# Fitting a Minibinder to a DUF86 Protein

A lone arginine stood out among the hydrophobic and acidic side chains of our site, a patch of helices and loops on a DUF86 domain-containing protein from Rhodomicrobium. Every verdict on binding came from assessing predicted structures, so structures and outcomes alike were computed, not measured.

This was our target: MTASSHSNTARNLAQVVENIDVIEAYVAGLEESAFLADAKTRDAVERCLQRLIEALDRIRKRGDENIIPGLPWTGIQGLGNRLRHEYDAIDGVQIWAIVKEDLPSLKTAALKALKGFG

And this was the starting 64-residue minibinder: MSEKGFIFFLARLILIILEKKGKKDEDYEKVERIMRRADSYKDLSPEEYEEVKKFVYDYLEENQ

Here is the predicted structure of the unmutated complex.
């Protein structure tokens, strides 16, 4: 078994989970209005989103797409890079919605995939 | 996360990217209004979901 191939994807899955955990810590105890008023926290959350998308893209680049079935993997390419090349978001409503509505199920999917390596 | 959940997630990311670039065309505005009223894909009518899905795939096709 080539440990470097499997450990790379496991590390990238762990990075997805870690960035979601960090985002959750940043927003813990905030309501939407407080988040929208806090540009520093919004920038930190956006950077974590960039990192988690880049980790997913690294899994795709290694050909390990089947580890999270149903994700539209061909669409992941470049999204993290596009987020990084932009100035600060003026409207954090979509970021807040991602944090509250999308990330929990993505975390569950990533944790399930990690269990397959263990 | 279901395929519909992933599509909804990608739509939000694309709206963020387009807003940052100042590219708020008619398709952006239509999808933004749909998404603003919804907490998840489950809040979309079938017709609204298809509008969002088309928006996502059109963006991905143009930006590959």
């Amino acid at each position: 078994m080539t440990a470097s191939s499997h450990s790379n994807t496991a590390r990238n899955l762990a990075q997805v989970v870690e960035n979601i955990d960090v985002i959750e810590a940043y927003v813990a105890g905030l309501e939407e209005s407080a988040f929208l008023a806090d540009a520093k926290t919004r920038d930190a959350v956006e950077r974590c989103l960039q990192r988690l998308i880049e980790a997913l893209d690294r899994i795709r680049k290694r050909g390990d797409e089947n580890i999270i079935p149903g994700l539209p993997w061909t669409g992941i390419q470049g999204l993290g890079n596009r987020l990084r090349h932009e100035y600060d978001a003026i409207d954090g409503v979509q970021i807040w919605a991602i944090v509250k509505e999308d990330l929990p199920s993505l975390k569950t999917a990533a944790l399930k995939a990690l269990k397959g390596f263990g | 996360m279901s395929e519909k959940g992933f599509i909804f997630f990608l739509a939000r990311l694309i709206l963020i990217i387009l807003e940052k670039k100042g590219k708020k065309d008619e398709d952006y505005e239509k999808v933004e209004r749909i998404m603003r009223r919804a907490d998840s894909y489950k809040d979309l009518s079938p017709e609204e979901y298809e509008e969002v899905k088309k928006f996502v795939y059109d963006y991905l096709e143009e930006n590959q």

Each candidate was made from the best design so far, the incumbent, and compared with it.

## 1. p.Phe6Ile

For p.Phe6Ile, in the binder's first helix, predicted binding was lower. An aromatic ring became a branched chain, but neither design could be placed reliably on the target, so contacts offered no explanation.

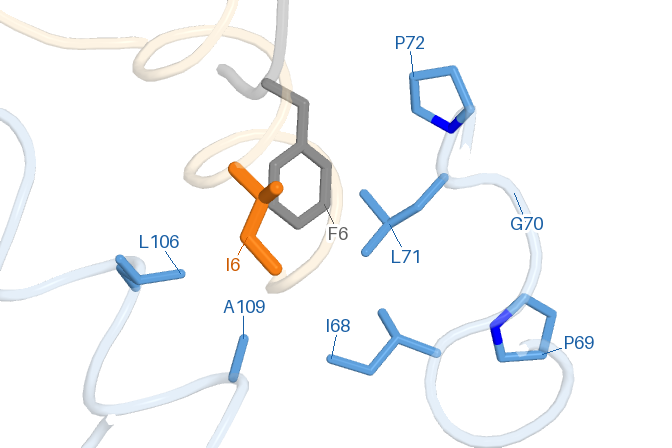
The p.Phe6Ile mutation, old side chain gray and new one orange, with target residues including Ile68, Leu71 and Pro72 in blue. Throughout, dashed lines are the polar contacts of just the one model drawn; the text follows the consensus of the predictions, so the two can differ.

## 2. p.Lys20Ser

Next, p.Lys20Ser was evaluated, and the computed call was unfavorable. It removed a long, positive side chain late in the first helix. With no dependable pose, the cause remained unknown.

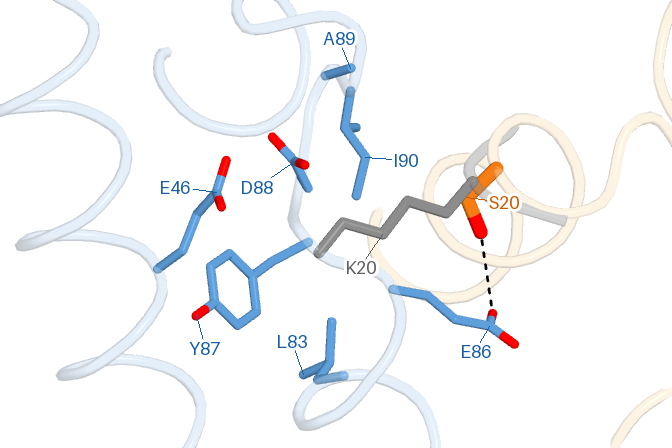
The p.Lys20Ser mutation with target Glu46, Leu83 and Tyr87.

## 3. p.Arg12Lys, p.Ile16Leu and p.Lys21Tyr

In the predictions, p.Arg12Lys, p.Ile16Leu and p.Lys21Tyr together appeared to compromise binding. These first-helix mutations again gave no interpretable interface, and the starting design remained the incumbent.

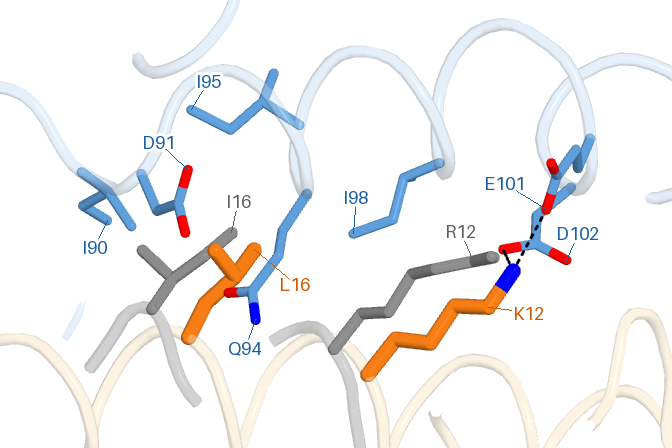
The p.Arg12Lys and p.Ile16Leu mutations with target Gln94, Ile98 and Asp102.

## 4. p.Glu19Phe

According to the structural model, p.Glu19Phe greatly increased binding. Now we had a credible pose, with the new ring on the first helix lying against target loop residues Ala89, Ile90 and Asp91. Why might that help? Phenylalanine could cover the loop's nonpolar surface, whereas glutamate would have brought negative charge toward an aspartate. This candidate became the incumbent.

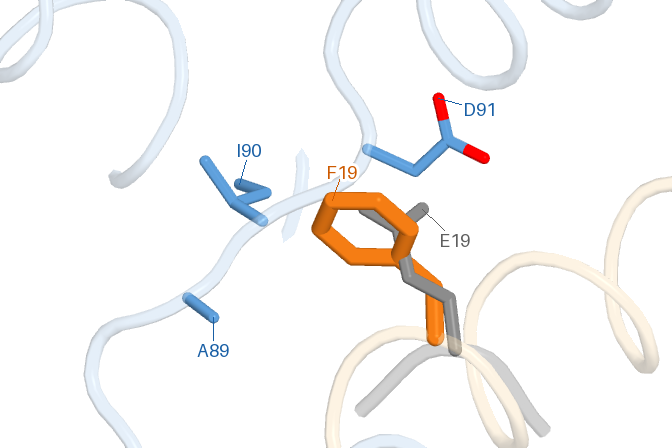
The p.Glu19Phe mutation with target Ala89, Ile90 and Asp91.

## 5. p.Leu10Met

The p.Leu10Met mutation left the design a stronger predicted binder. On the first helix, leucine had only grazed target Pro72 and Leu79; methionine settled against Gly75 and Leu79. Its longer, flexible chain plausibly reached the surface that glycine left open.

Elsewhere, binder Phe9 gained target Leu106, while binder Lys20 lost a hydrogen bond to the target backbone at Leu83. The methionine was carried forward.

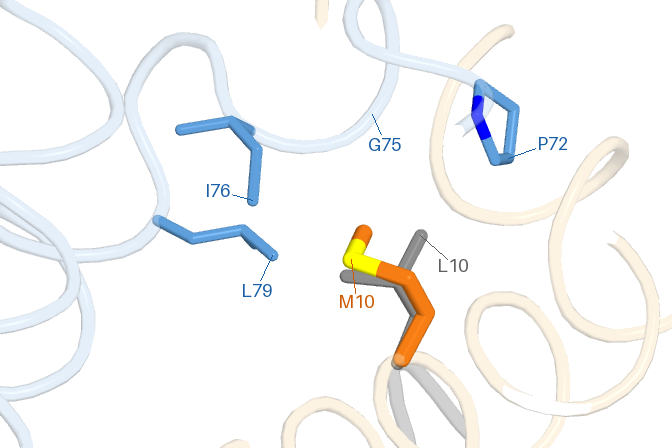
The p.Leu10Met mutation with target Pro72, Gly75 and Leu79.

## 6. p.Arg12His, p.Leu13Ile and p.Leu60Phe

With p.Arg12His, p.Leu13Ile and p.Leu60Phe, the candidate was expected to bind far less avidly. In the incumbent, Arg12 formed a salt bridge with target Asp102, Leu13 met target Ile53 and Ile98, and Leu60, on the third helix, covered target Gly75. The candidate had no reliable pose. A shorter, mostly neutral histidine might have broken the bridge, but no single mutation could be blamed.

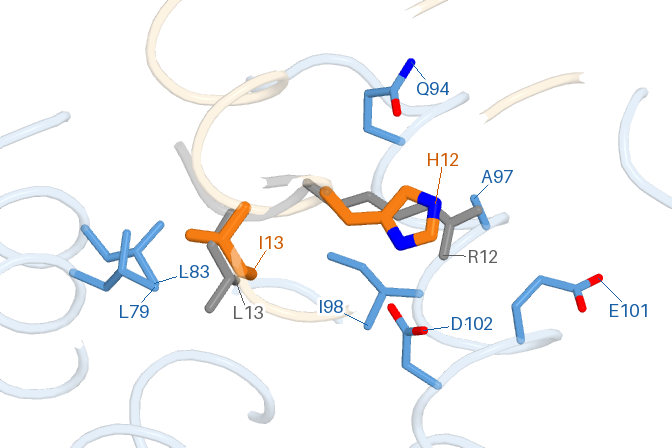
The p.Arg12His and p.Leu13Ile mutations with target Leu79, Ile98 and Asp102.

## 7. p.Lys21Glu, p.Asp39Lys and p.Leu60Met

For p.Lys21Glu, p.Asp39Lys and p.Leu60Met, modelled binding was higher. Consider the charges. Binder Lys21 had sat near our lone arginine, target Arg82, and glutamate turned that repulsion into a salt bridge. In a binder loop, Asp39 had faced the equally negative target Glu101; lysine kept the contact without the conflict. Binder Met60, meanwhile, reached beyond target Gly75 to Pro72 and Thr74.

Any of these could have helped, although binder Lys23 now approached target Arg82. All three entered the incumbent.

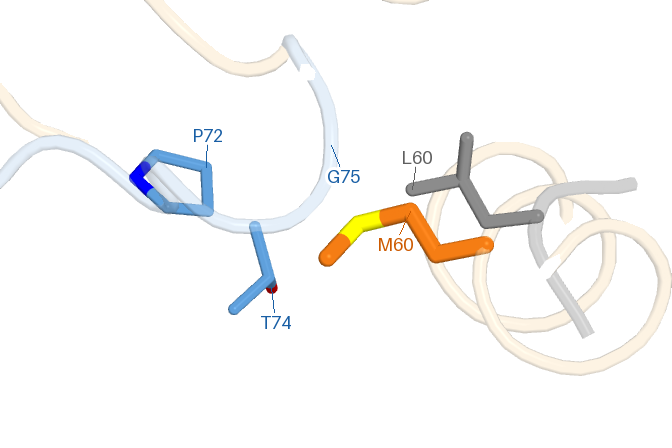
The p.Leu60Met mutation with target Pro72, Thr74 and Gly75.

## 8. p.Phe8Leu, p.Glu32Asp and p.Tyr57Phe

When p.Phe8Leu, p.Glu32Asp and p.Tyr57Phe were evaluated, the predicted effect was favorable. On the binder's second helix, Glu32 had merely brushed target Gln94. The shorter aspartate hydrogen-bonded to it, though close to the like charge of target Asp91. Binder Arg36 perhaps compensated, gaining a salt bridge to that Asp91 and contact with target Val93.

Binder positions 8 and 57 had little contact with the target before or after. The three were kept together, with the credit unresolved.

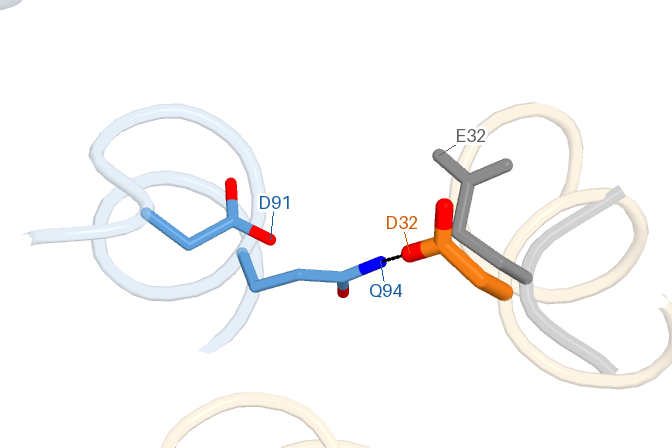
The p.Glu32Asp mutation with target Asp91 and Gln94.

## 9. p.Met35Ala, p.Arg36Leu and p.Lys39His

As computed, p.Met35Ala, p.Arg36Leu and p.Lys39His appeared to weaken binding. Binder Leu36 rested on target Val93 and Gln94 but could not replace arginine's salt bridge to Asp91. That loss may have outweighed a new hydrogen bond from binder His39 to target Glu101. Binder position 35 skimmed target Gln94 either way. The incumbent stayed.

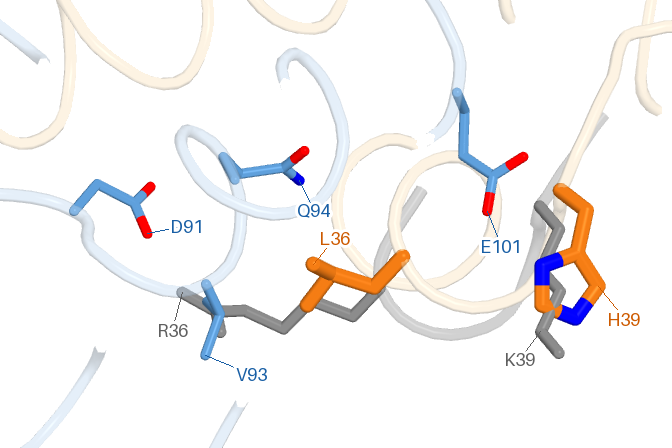
The p.Arg36Leu and p.Lys39His mutations with target Asp91, Val93 and Glu101.

## 10. p.Phe6Asp, p.Ile16Tyr and p.Met35Tyr

In the model, p.Phe6Asp, p.Ile16Tyr and p.Met35Tyr sharply decreased binding. Binder Phe6 had spread over target Ile68, Gly70, Leu71 and Pro72; aspartate retained only Gly70. Binder Tyr16 kept isoleucine's partners, target Gln94 and Ile95, and added contacts including a hydrogen bond to target Glu46, while binder Tyr35 found no lasting partner.

So new contacts did not guarantee a better design. Putting a charge against a nonpolar loop was one likely cost, though it was not tested alone.

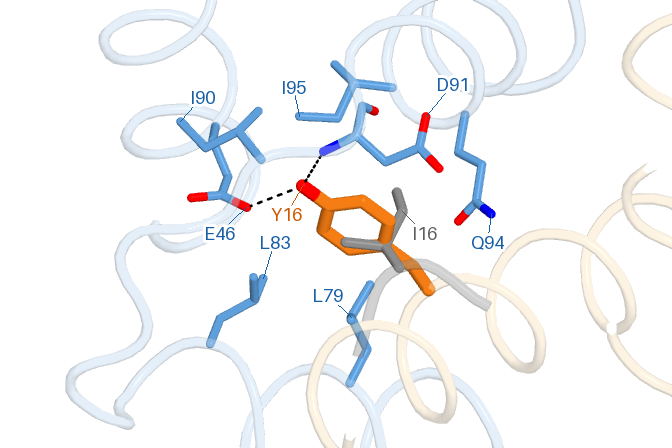
The p.Ile16Tyr mutation with target Glu46, Gln94 and Ile95.

## 11. p.Phe9Ala

The p.Phe9Ala mutation made for a far weaker predicted binder. From the first helix, the ring had nestled among target Ile53, Ile98, Asp102 and Leu106. Alanine kept only Asp102, adding a backbone hydrogen bond, and binder Leu13 lost target Leu49 and Ile53. A methyl group apparently could not fill this largely hydrophobic pocket.

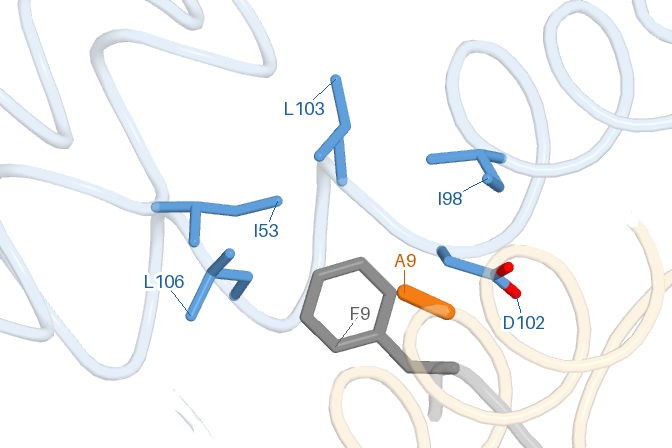
The p.Phe9Ala mutation with target Ile53, Ile98, Asp102 and Leu106.

## 12. p.Met1Leu

With p.Met1Leu, the candidate was expected to bind much as before. At the binder's amino terminus, methionine had touched target Asp102, Ser105 and Leu106; leucine held only Ser105. Those terminal contacts perhaps mattered little, and the incumbent kept its methionine.

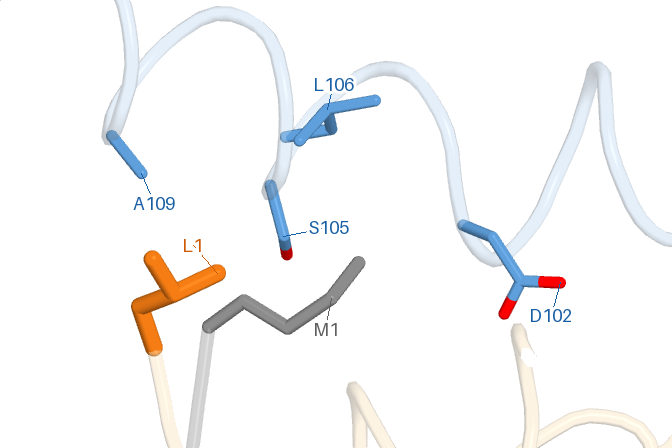
The p.Met1Leu mutation with target Asp102, Ser105 and Leu106.

## 13. p.Gly5Ala, p.Phe9Leu and p.Arg12Phe

For p.Gly5Ala, p.Phe9Leu and p.Arg12Phe, predicted binding was far lower. All three first-helix positions had faced target Asp102, the glycine only glancingly, and now no trustworthy pose emerged. Shrinking the pocket residue and removing arginine's salt bridge were both plausible causes, but their effects could not be separated.

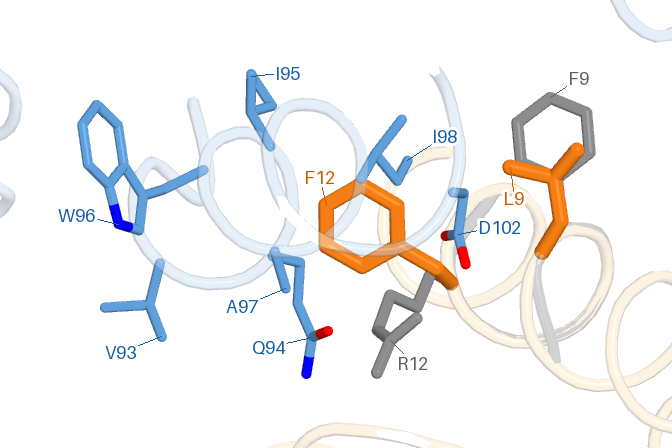
The p.Arg12Phe and p.Phe9Leu mutations, overlaid on the incumbent's pose, with target Ala97, Ile98 and Asp102.

## 14. p.Phe9Trp, p.Met10Phe and p.Met35Glu

On evaluation, p.Phe9Trp, p.Met10Phe and p.Met35Glu drew an unfavorable prediction. Binder Trp9 kept phenylalanine's partners and added target Leu52, Leu56 and Leu71. Binder Phe10 traded target Leu79 for Leu71 and Ile76, while binder position 35 remained peripheral. The larger rings may have displaced their neighbor, since binder Leu13 lost target Ile53, but the contacts did not clearly explain the decline.

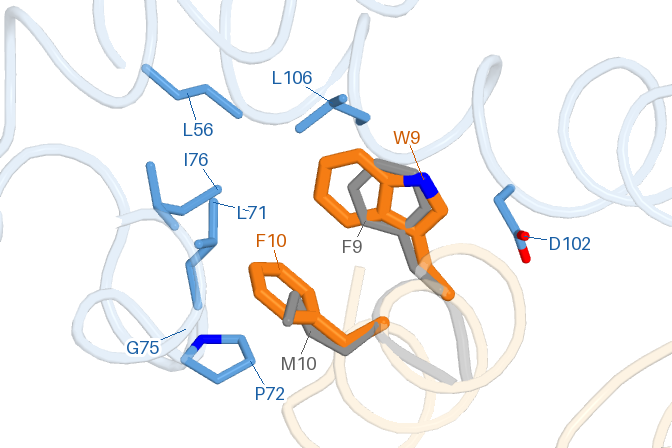
The p.Phe9Trp and p.Met10Phe mutations with target Leu56, Leu71 and Ile76.

## 15. p.Phe9Lys

By the calculations, p.Phe9Lys appeared to compromise binding severely. Without the ring against target Ile53, Ile98 and Leu106, the binder could no longer be docked with confidence. Burying a charge there was presumably too costly, even with target Asp102 nearby.

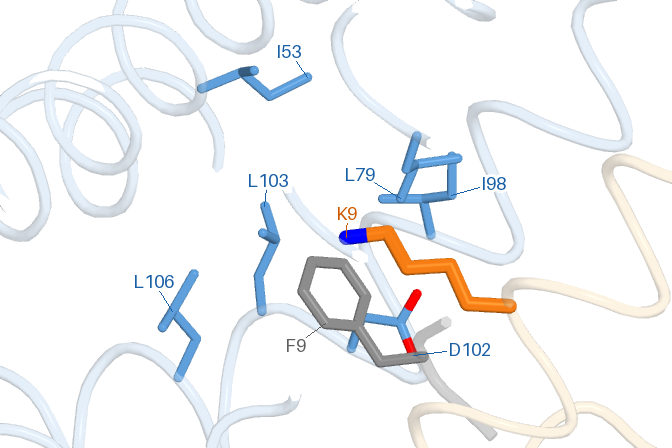
The p.Phe9Lys mutation with target Ile53, Ile98 and Asp102.

## 16. p.Phe9His

According to the model, p.Phe9His greatly decreased binding. Histidine offered the same pocket a ring, but a smaller, more polar one, and the pose again became uncertain. Aromaticity alone seemed insufficient.

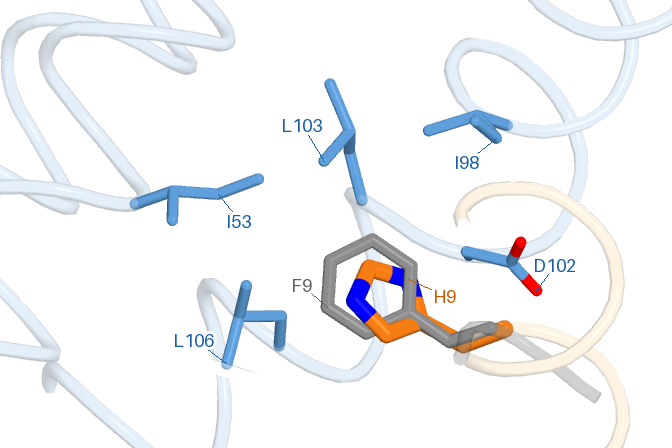
The p.Phe9His mutation with target Ile53, Ile98 and Leu106.

## What the predictions favored

The best design was candidate 8, which had a confidently modelled interface and far better predicted binding than the start. It carried p.Phe8Leu, p.Leu10Met, p.Glu19Phe, p.Lys21Glu, p.Glu32Asp, p.Asp39Lys, p.Tyr57Phe and p.Leu60Met.

Its sequence was: MSEKGFILFMARLILIILFKEGKKDEDYEKVDRIMRRAKSYKDLSPEEYEEVKKFVFDYMEENQ

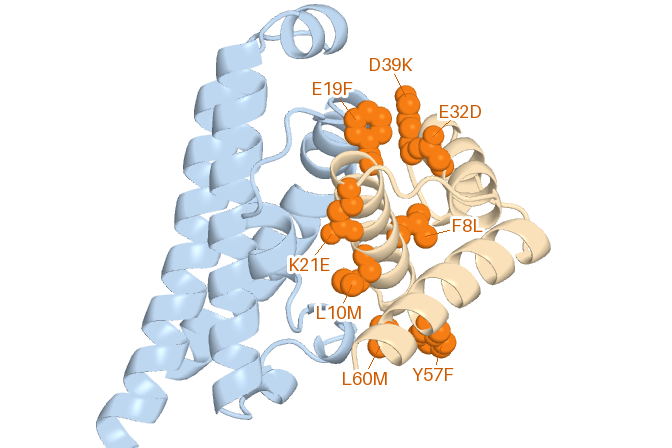
The final complex, target pale blue and binder pale orange, with side chains that differ from the start as orange spheres.

So what did this target want? The predictions favored a hydrophobic face along the binder's first helix. Single mutations gave the clearest evidence: phenylalanine at 19 against the target's Ala89 to Asp91 loop, flexible methionine at 10 over target Gly75 and Leu79, and phenylalanine at 9 among target Ile53, Ile98 and Leu106. Binder Phe6, Leu13, Ile16 and Ile17 completed that face, with Met60 alongside.

Around it, they favored complementary charges: binder Arg12, Lys20, Glu21 and Arg36 paired with target Asp102, Glu46, Arg82 and Asp91, respectively. That evidence was less direct, coming mostly from combined mutations.

Above all, the predictions argued against small, polar or charged residues at binder position 9. They also disfavored combinations that removed the arginine salt bridges or added bulky rings to the central face, even when those rings touched more of the target.